The binder covered a strongly acidic stretch of strand and loop on a cupin from Halobacteria, together with neighbouring hydrophobic side chains and a loop bearing arginines. It was an antibody Fv of 234 residues, numbered here sequentially along each chain. Binder residues are marked heavy or light, and all others belong to the target.

Target sequence, possibly a single domain: MTLDAGEAVAAHDHPEREIVLYLIEGAIELTLDDEEYDLTAGDIVRFDGRREVSPRAIEPSVALILLAERSSD

Starting Fv: VH: EVQLLESGGGLVQPGGSLRLSCAASGFTFSGVSMSWVRQAPGKGLEWVSAIGNRGRRTYYADSVKGRFTISRDNSKNTLYLQMNSLRAEDTAVYYCVKSGQGEGRKGFEGMASWGRGTTVTVSS VL: QSVLTQPPSVSEAPGQRVTIACSGSSSIDDDPSVSWYQQLPGKAPTLLIYYNDERPSGVSDRFSGSKSGTSASLAISGLQSEDEADYYCAARDRSTRQWVFGGGTKVTVL

This is the structural model for those sequences.
Amino acid sequence: MTLDAGEAVAAHDHPEREIVLYLIEGAIELTLDDEEYDLTAGDIVRFDGRREVSPRAIEPSVALILLAERSSD
Amino acid sequence: EVQLLESGGGLVQPGGSLRLSCAASGFTFSGVSMSWVRQAPGKGLEWVSAIGNRGRRTYYADSVKGRFTISRDNSKNTLYLQMNSLRAEDTAVYYCVKSGQGEGRKGFEGMASWGRGTTVTVSS
Amino acid sequence: QSVLTQPPSVSEAPGQRVTIACSGSSSIDDDPSVSWYQQLPGKAPTLLIYYNDERPSGVSDRFSGSKSGTSASLAISGLQSEDEADYYCAARDRSTRQWVFGGGTKVTVL
């Protein structure tokens, strides 16, 4: 995923997946439901794909996104 | 251990104001969205308001919009509800509610932990 | 405002299975997840089910949730006297971010 400064992805989900986001370069504000997180290069976030996610780039950003099958509990 | 302790309830006249507080502990408060939920005597649950972890995103039930203000002070681990222009129908137990995630790993959208509530009575 | 409809009460004998329906018109049409809450007499509510069918740690597997189309259901198997409580479904409107509770269902163990 590549985002220009100020670019955002509209809130969305991946209901059958578990998500890992690795920020390779840049800085993003990650919104999960009502929660906001500031990520910088090197940060890794893991979350349930049923949460609504919306990343917004603060500066030009490159992230690796893994969509994994959710493990059963 | 998650703890949510509400305070500030009491008896107030219609048109009056009250400020509820909720002291939070046992989790990273600044990482978690919060809600207020109320229950009138003998009635069901009614969601009142929610606030994002940074206090920037706020949401209200239509029944309280323009009269109630949710806020938080992350330096004091405290959630607030300012209630103005109170009406008899606002009489309820008010619960402080933590969202389904406090630690950022596995989260869900839901009302995971509830305080014991504080009672607000609006009566002439 | 969206409405979630639950039966006002259900009753069954100990050891039996009871189900509680939760149905809505507009809030469920956007496929929001349903959560379920138990309120024991005189107590604050507690979470039983989230994401339609997930149980938090510490919740008995006698409680199960499901969702099909515009309807969700909570099932309690092996009904016990300590299950006498009010049960609420809830969902969140994705466009307004407002929560809606069902009217609640009182479970009585006969």

Every structure and binding effect described here came from computation rather than measurement.

In the starting model, heavy Arg54, Arg56 and Arg57 of CDR-H2 formed salt bridges across the target's Glu29, Glu36 and Asp38. Light Arg92, Arg94 and Arg97 of CDR-L3 did likewise across Asp13, Asp34 and Glu52, while CDR-L2 met Arg50. Each design was made from the best one so far, called the parent, and compared with it.

The first design combined heavy p.Gly52Leu in CDR-H2 with heavy p.Gly107Ala in CDR-H3, and predicted binding was essentially unchanged. Both glycines had only grazed the target, whereas the leucine rested against Asp34 and Glu36 and the alanine against Arg50. However, the pose shifted, and heavy Ser33 lost its backbone hydrogen bond to Glu35. Gains and losses may have cancelled, and the parent was kept.

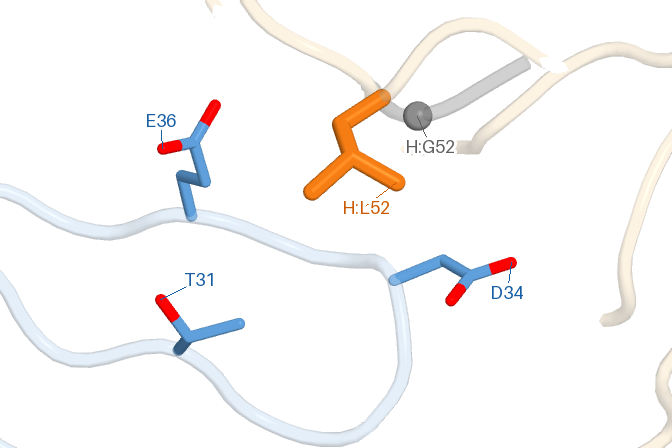
Heavy p.Gly52Leu is shown near target Thr31, Asp34 and Glu36, with the old residue gray, the new one orange and the target's residues blue. Only one of the repeated predictions is pictured each time, with dashes for its possible hydrogen bonds; only those that persist from model to model count as bonds in the text.

Heavy p.Ser33Asn, p.Arg56Lys and p.Glu109Lys, together with light p.Tyr51Asn, greatly reduced predicted binding. In the parent, heavy Ser33 had bonded to Glu35, heavy Arg56 had paired with Glu29 and Glu36, heavy Glu109 had lain against Asp33, and light Tyr51 against Arg50. The new design could not be placed reliably on the target, so the loss could not be traced to any one contact or substitution.

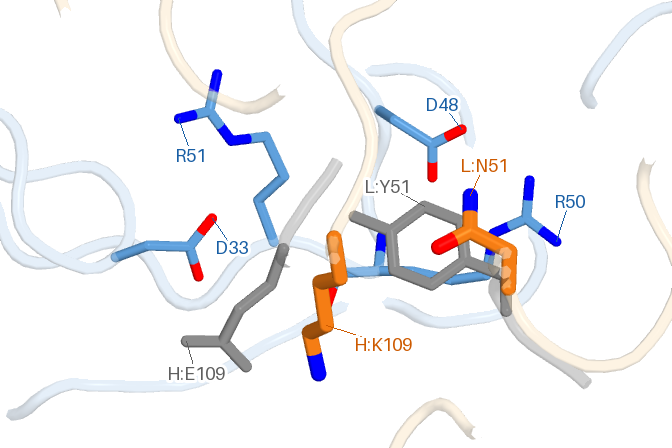
Heavy p.Glu109Lys and light p.Tyr51Asn are overlaid on the parent's pose beside target Asp33, Asp48, Arg50 and Arg51.

With heavy p.Arg105Ile in CDR-H3, predicted binding improved. The arginine had merely brushed Arg46 and Phe47. Isoleucine nestled among Leu32, Tyr37, Val45 and Phe47, and both it and heavy Gly104 made backbone hydrogen bonds to Tyr37 and Arg51. A branched hydrocarbon probably suited this nonpolar patch better than a long cation close to the target's own arginines. This design became the parent.

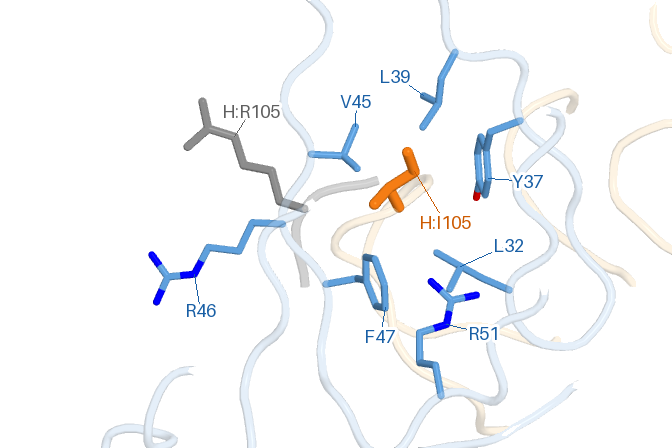
Heavy p.Arg105Ile is shown among target Leu32, Tyr37, Val45 and Phe47, with the earlier binder superimposed on the new pose.

The next design carried light p.Arg92Tyr in CDR-L3, and its predicted binding was sharply reduced. The arginine had formed a salt bridge with Asp34, which a neutral tyrosine could not supply. No dependable pose emerged, but the result suggested that this charge pair helped anchor the light chain.

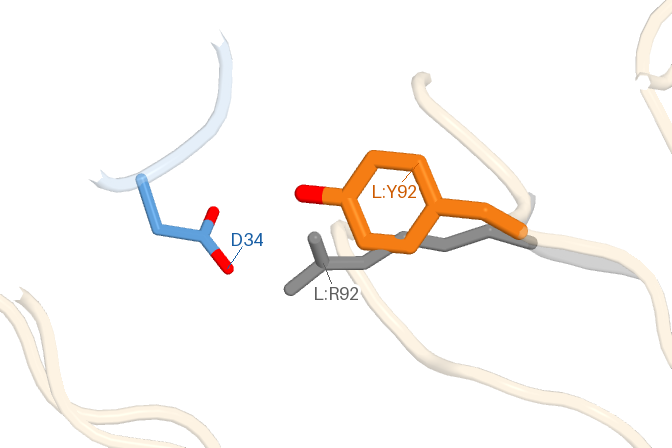
Light p.Arg92Tyr is overlaid on the parent's pose next to target Asp34.

Pairing heavy p.Lys106Glu in CDR-H3 with light p.Ser33Tyr in CDR-L1 improved predicted binding. The serine had made no lasting contact, but the tyrosine reached Arg50, offering the kind of aromatic face that arginine often favors. Heavy residue 106 stayed at the fringe, where a negative charge may have been more comfortable near Arg46 and Arg51. Heavy Tyr59 also gained a hydrogen bond to Asp34. Both substitutions were carried forward, their separate contributions unknown.

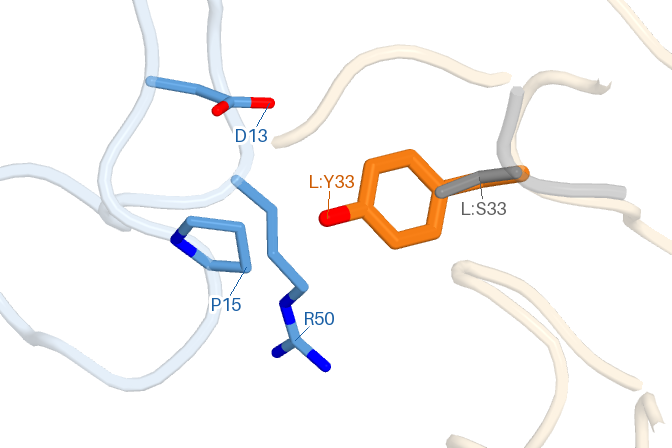
Light p.Ser33Tyr appears with target Asp13, Pro15 and Arg50.

Heavy p.Val32Trp, p.Arg57Lys and p.Glu109Lys then came with light p.Asp31Ser, and predicted binding improved. In CDR-H1, tryptophan lay against Glu35 and Arg51, where valine had scarcely reached Glu35. In CDR-H3, heavy Glu109 had sat close to the like charges of Asp33 and Asp34; lysine kept the contact with Asp33 and formed salt bridges with Asp34 and Glu35. Heavy residue 57 gave up its salt bridge to Glu36, and light residue 31 had no stable contact in either form. The added packing and reversed charge were plausible causes, though neither was isolated. All four substitutions entered the parent, including the heavy Lys109 that had earlier been part of a rejected combination.

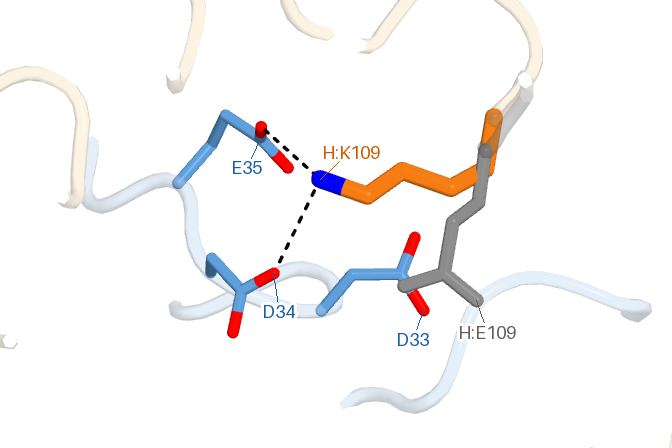
Heavy p.Glu109Lys is drawn beside target Asp33, Asp34 and Glu35.

A design with heavy p.Trp32Tyr, p.Asn53Met, p.Ile105Tyr and p.Glu106Trp showed much reduced predicted binding. The pose shifted: heavy Trp106 took over the hydrophobic patch, and heavy Tyr105 lay against Glu18, Arg46 and Phe47. Heavy Tyr32 hardly reached Glu35, and the methionine lacked the asparagine's hydrogen bond to the Glu36 backbone. Covering the patch with a larger group apparently did not make up for the disturbance around it.

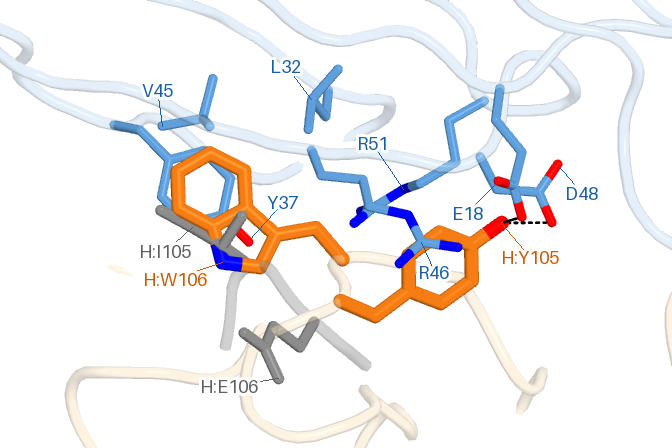
Heavy p.Ile105Tyr and p.Glu106Trp are shown near target Glu18, Leu32, Tyr37, Val45 and Arg46, with the parent superimposed on the new pose.

Heavy p.Gly110Ala, in CDR-H3, strongly reduced predicted binding. Neither residue held a contact with the target, so direct interactions did not explain the result. Elsewhere, heavy Trp32 came away from Glu35 and Arg51, hinting that the glycine allowed a loop shape or close fit that a methyl group disturbed.

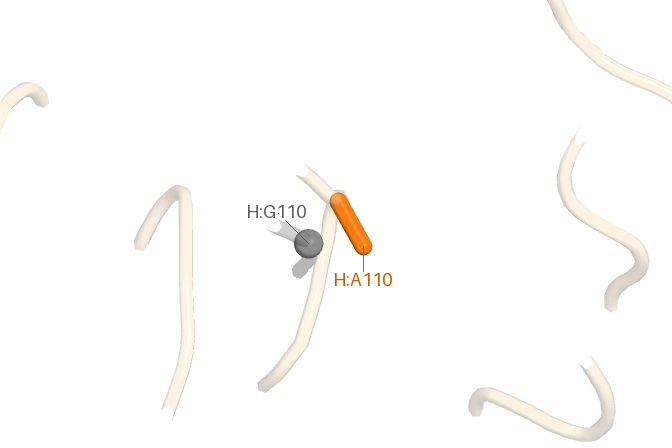
Heavy p.Gly110Ala is shown with no target residue near enough to draw.

After heavy p.Gly107Glu in the same loop, predicted binding was greatly reduced. The glycine's backbone hydrogen bond to Arg51 gave way to a glancing contact, despite the glutamate's complementary charge, and heavy Trp32 again lost its packing. Alanine here had been tolerated in the first design, so the difficulty may have lain in glutamate's size or charge, or in the way the loop now sat.

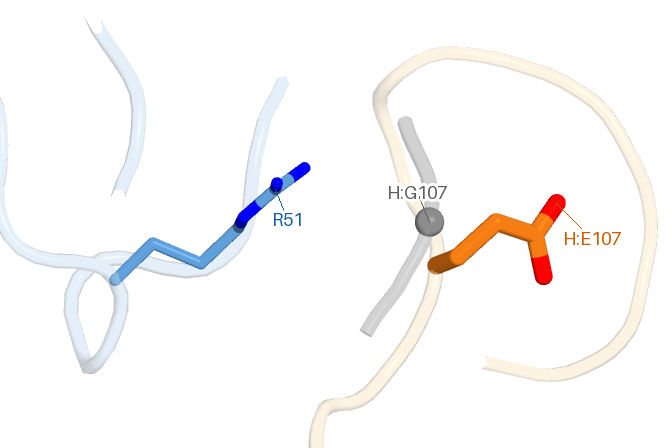
Heavy p.Gly107Glu appears beside target Arg51.

Combining heavy p.Asn53Arg, p.Arg54Asn and p.Phe108Lys with light p.Tyr33Asn reduced predicted binding by a wide margin. In the parent, heavy Asn53 and Arg54 had both bonded to the Glu36 backbone, and the arginine had also paired with Glu29 and Asp38. Heavy Phe108 had rested on Asp48 and light Tyr33 on Arg50. Without a trustworthy pose, it remained unclear which replacement mattered most.

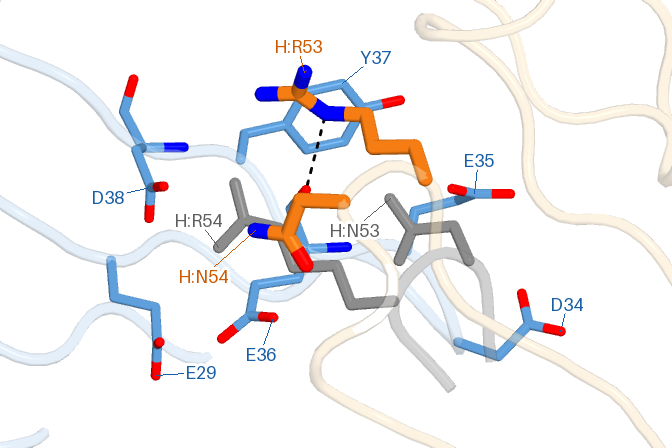
Heavy p.Asn53Arg and p.Arg54Asn are drawn with target Glu29 and the stretch from Asp34 to Asp38.

Light p.Pro32Thr in CDR-L1 left predicted binding much reduced. Neither side chain engaged the target steadily, yet heavy Trp32 and Gly104 both lost their hold on Arg51. Proline restricts the backbone and may have helped organize the neighbouring loops, although the contacts gave no direct explanation.

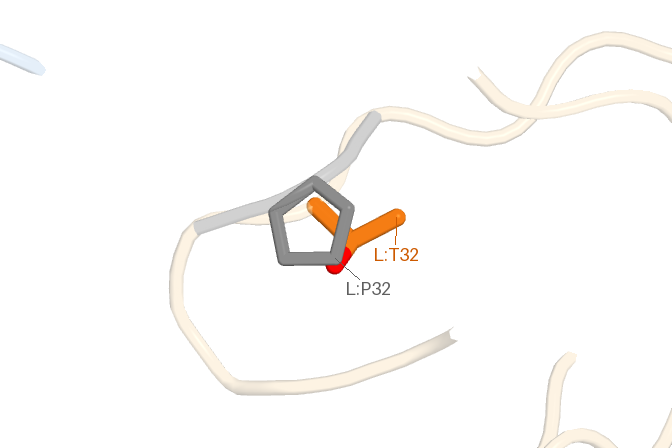
Light p.Pro32Thr is shown without target residues, none being within drawing range.

When heavy p.Ser33Trp, p.Gly104Asp and p.Ile105Val were joined by light p.Arg94Leu, predicted binding was severely reduced. The replaced residues had supplied, respectively, hydrogen bonding to Glu35, a backbone bond to Arg51, packing in the hydrophobic patch and a salt bridge to Asp13. The complex could not be modelled with confidence. Crowding where small residues had been was one possible cause.

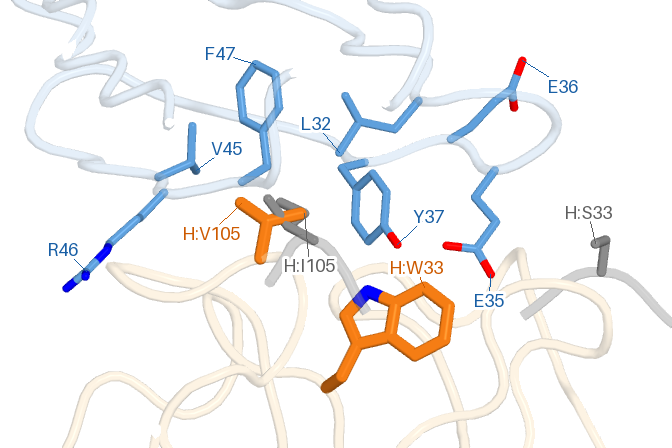
Heavy p.Ile105Val and p.Ser33Trp appear with target Leu32, Glu35, Tyr37, Val45 and Phe47.

On its own, light p.Arg94Pro reduced predicted binding. The salt bridge from CDR-L3 to Asp13 disappeared, and proline made no lasting contact in its place. That charge pair probably contributed, though proline might also have constrained the loop.

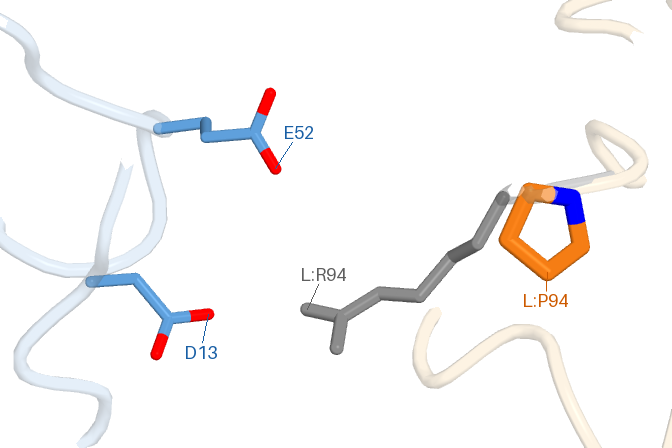
Light p.Arg94Pro is drawn near target Asp13 and Glu52.

For heavy p.Lys109Asn with light p.Ser31Asn, the result was a large reduction in predicted binding. Heavy Asn109 still touched Asp33 but lacked the salt bridges to Asp34 and Glu35, while light residue 31 remained without a stable partner. This supported a role for positive charge at heavy position 109, without excluding an effect of the light substitution.

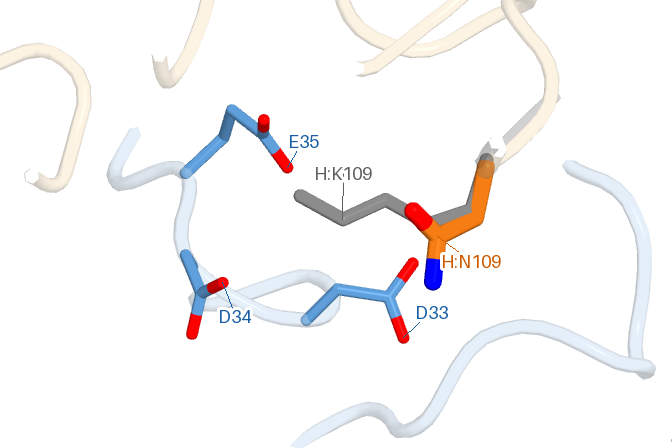
Heavy p.Lys109Asn is shown with target Asp33, Asp34 and Glu35.

Heavy p.Arg56His and light p.Ser31Arg together sharply reduced predicted binding. The histidine made a hydrogen bond to Glu36 in place of the arginine's salt bridge to Glu29, plausibly a poor exchange on so acidic a surface. Light Arg31 found no steady contact, and packing was lost between heavy Trp32 and Arg51 and between heavy Phe108 and Asp48. Either substitution could have contributed.

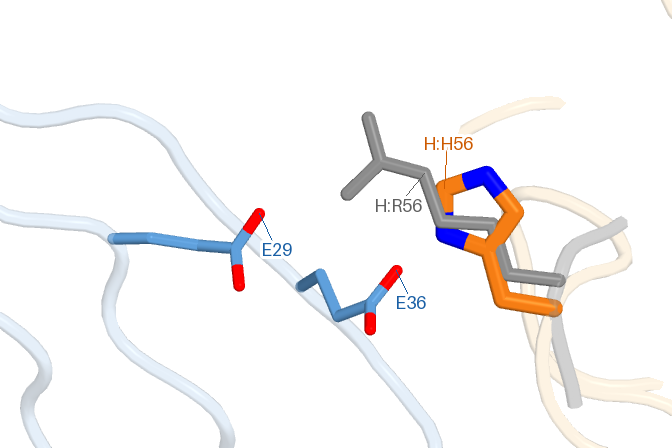
Heavy p.Arg56His appears beside target Glu29 and Glu36.

The best design overall was therefore the sixth, with a confidently modelled interface and predicted binding greatly improved over the start. It carried heavy p.Val32Trp, p.Arg57Lys, p.Arg105Ile, p.Lys106Glu and p.Glu109Lys, plus light p.Asp31Ser and p.Ser33Tyr.

Final Fv: VH: EVQLLESGGGLVQPGGSLRLSCAASGFTFSGWSMSWVRQAPGKGLEWVSAIGNRGRKTYYADSVKGRFTISRDNSKNTLYLQMNSLRAEDTAVYYCVKSGQGEGIEGFKGMASWGRGTTVTVSS VL: QSVLTQPPSVSEAPGQRVTIACSGSSSIDDSPYVSWYQQLPGKAPTLLIYYNDERPSGVSDRFSGSKSGTSASLAISGLQSEDEADYYCAARDRSTRQWVFGGGTKVTVL

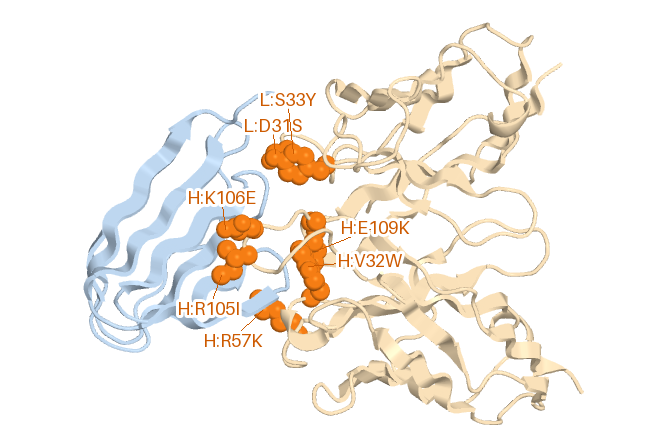
The whole final complex is shown with the target pale blue, the binder pale orange and side chains that differ from the start as orange spheres.

Taken together, the predictions favored positive side chains facing the target's acids: heavy Arg54 and Arg56 around Glu29, heavy Lys109 at Asp34 and Glu35, and light Arg92, Arg94 and Arg97 at Asp34, Asp13 and Glu52. They favored a branched hydrophobic residue, isoleucine, at heavy 105 against Leu32, Tyr37, Val45 and Phe47. Aromatic rings at heavy 32 and light 33 against Arg51 and Arg50, and small hydrogen-bonding residues at heavy 33 and 53, completed the preferred surface. Among these positions, only heavy 105 and light 92 and 94 were tested singly. The predictions disfavored removing the binder's charges opposite Glu29, Asp34 or Asp13, placing glutamate at heavy 107, and replacing heavy Gly110 or light Pro32, which seemed to support the interface without steadily touching the target.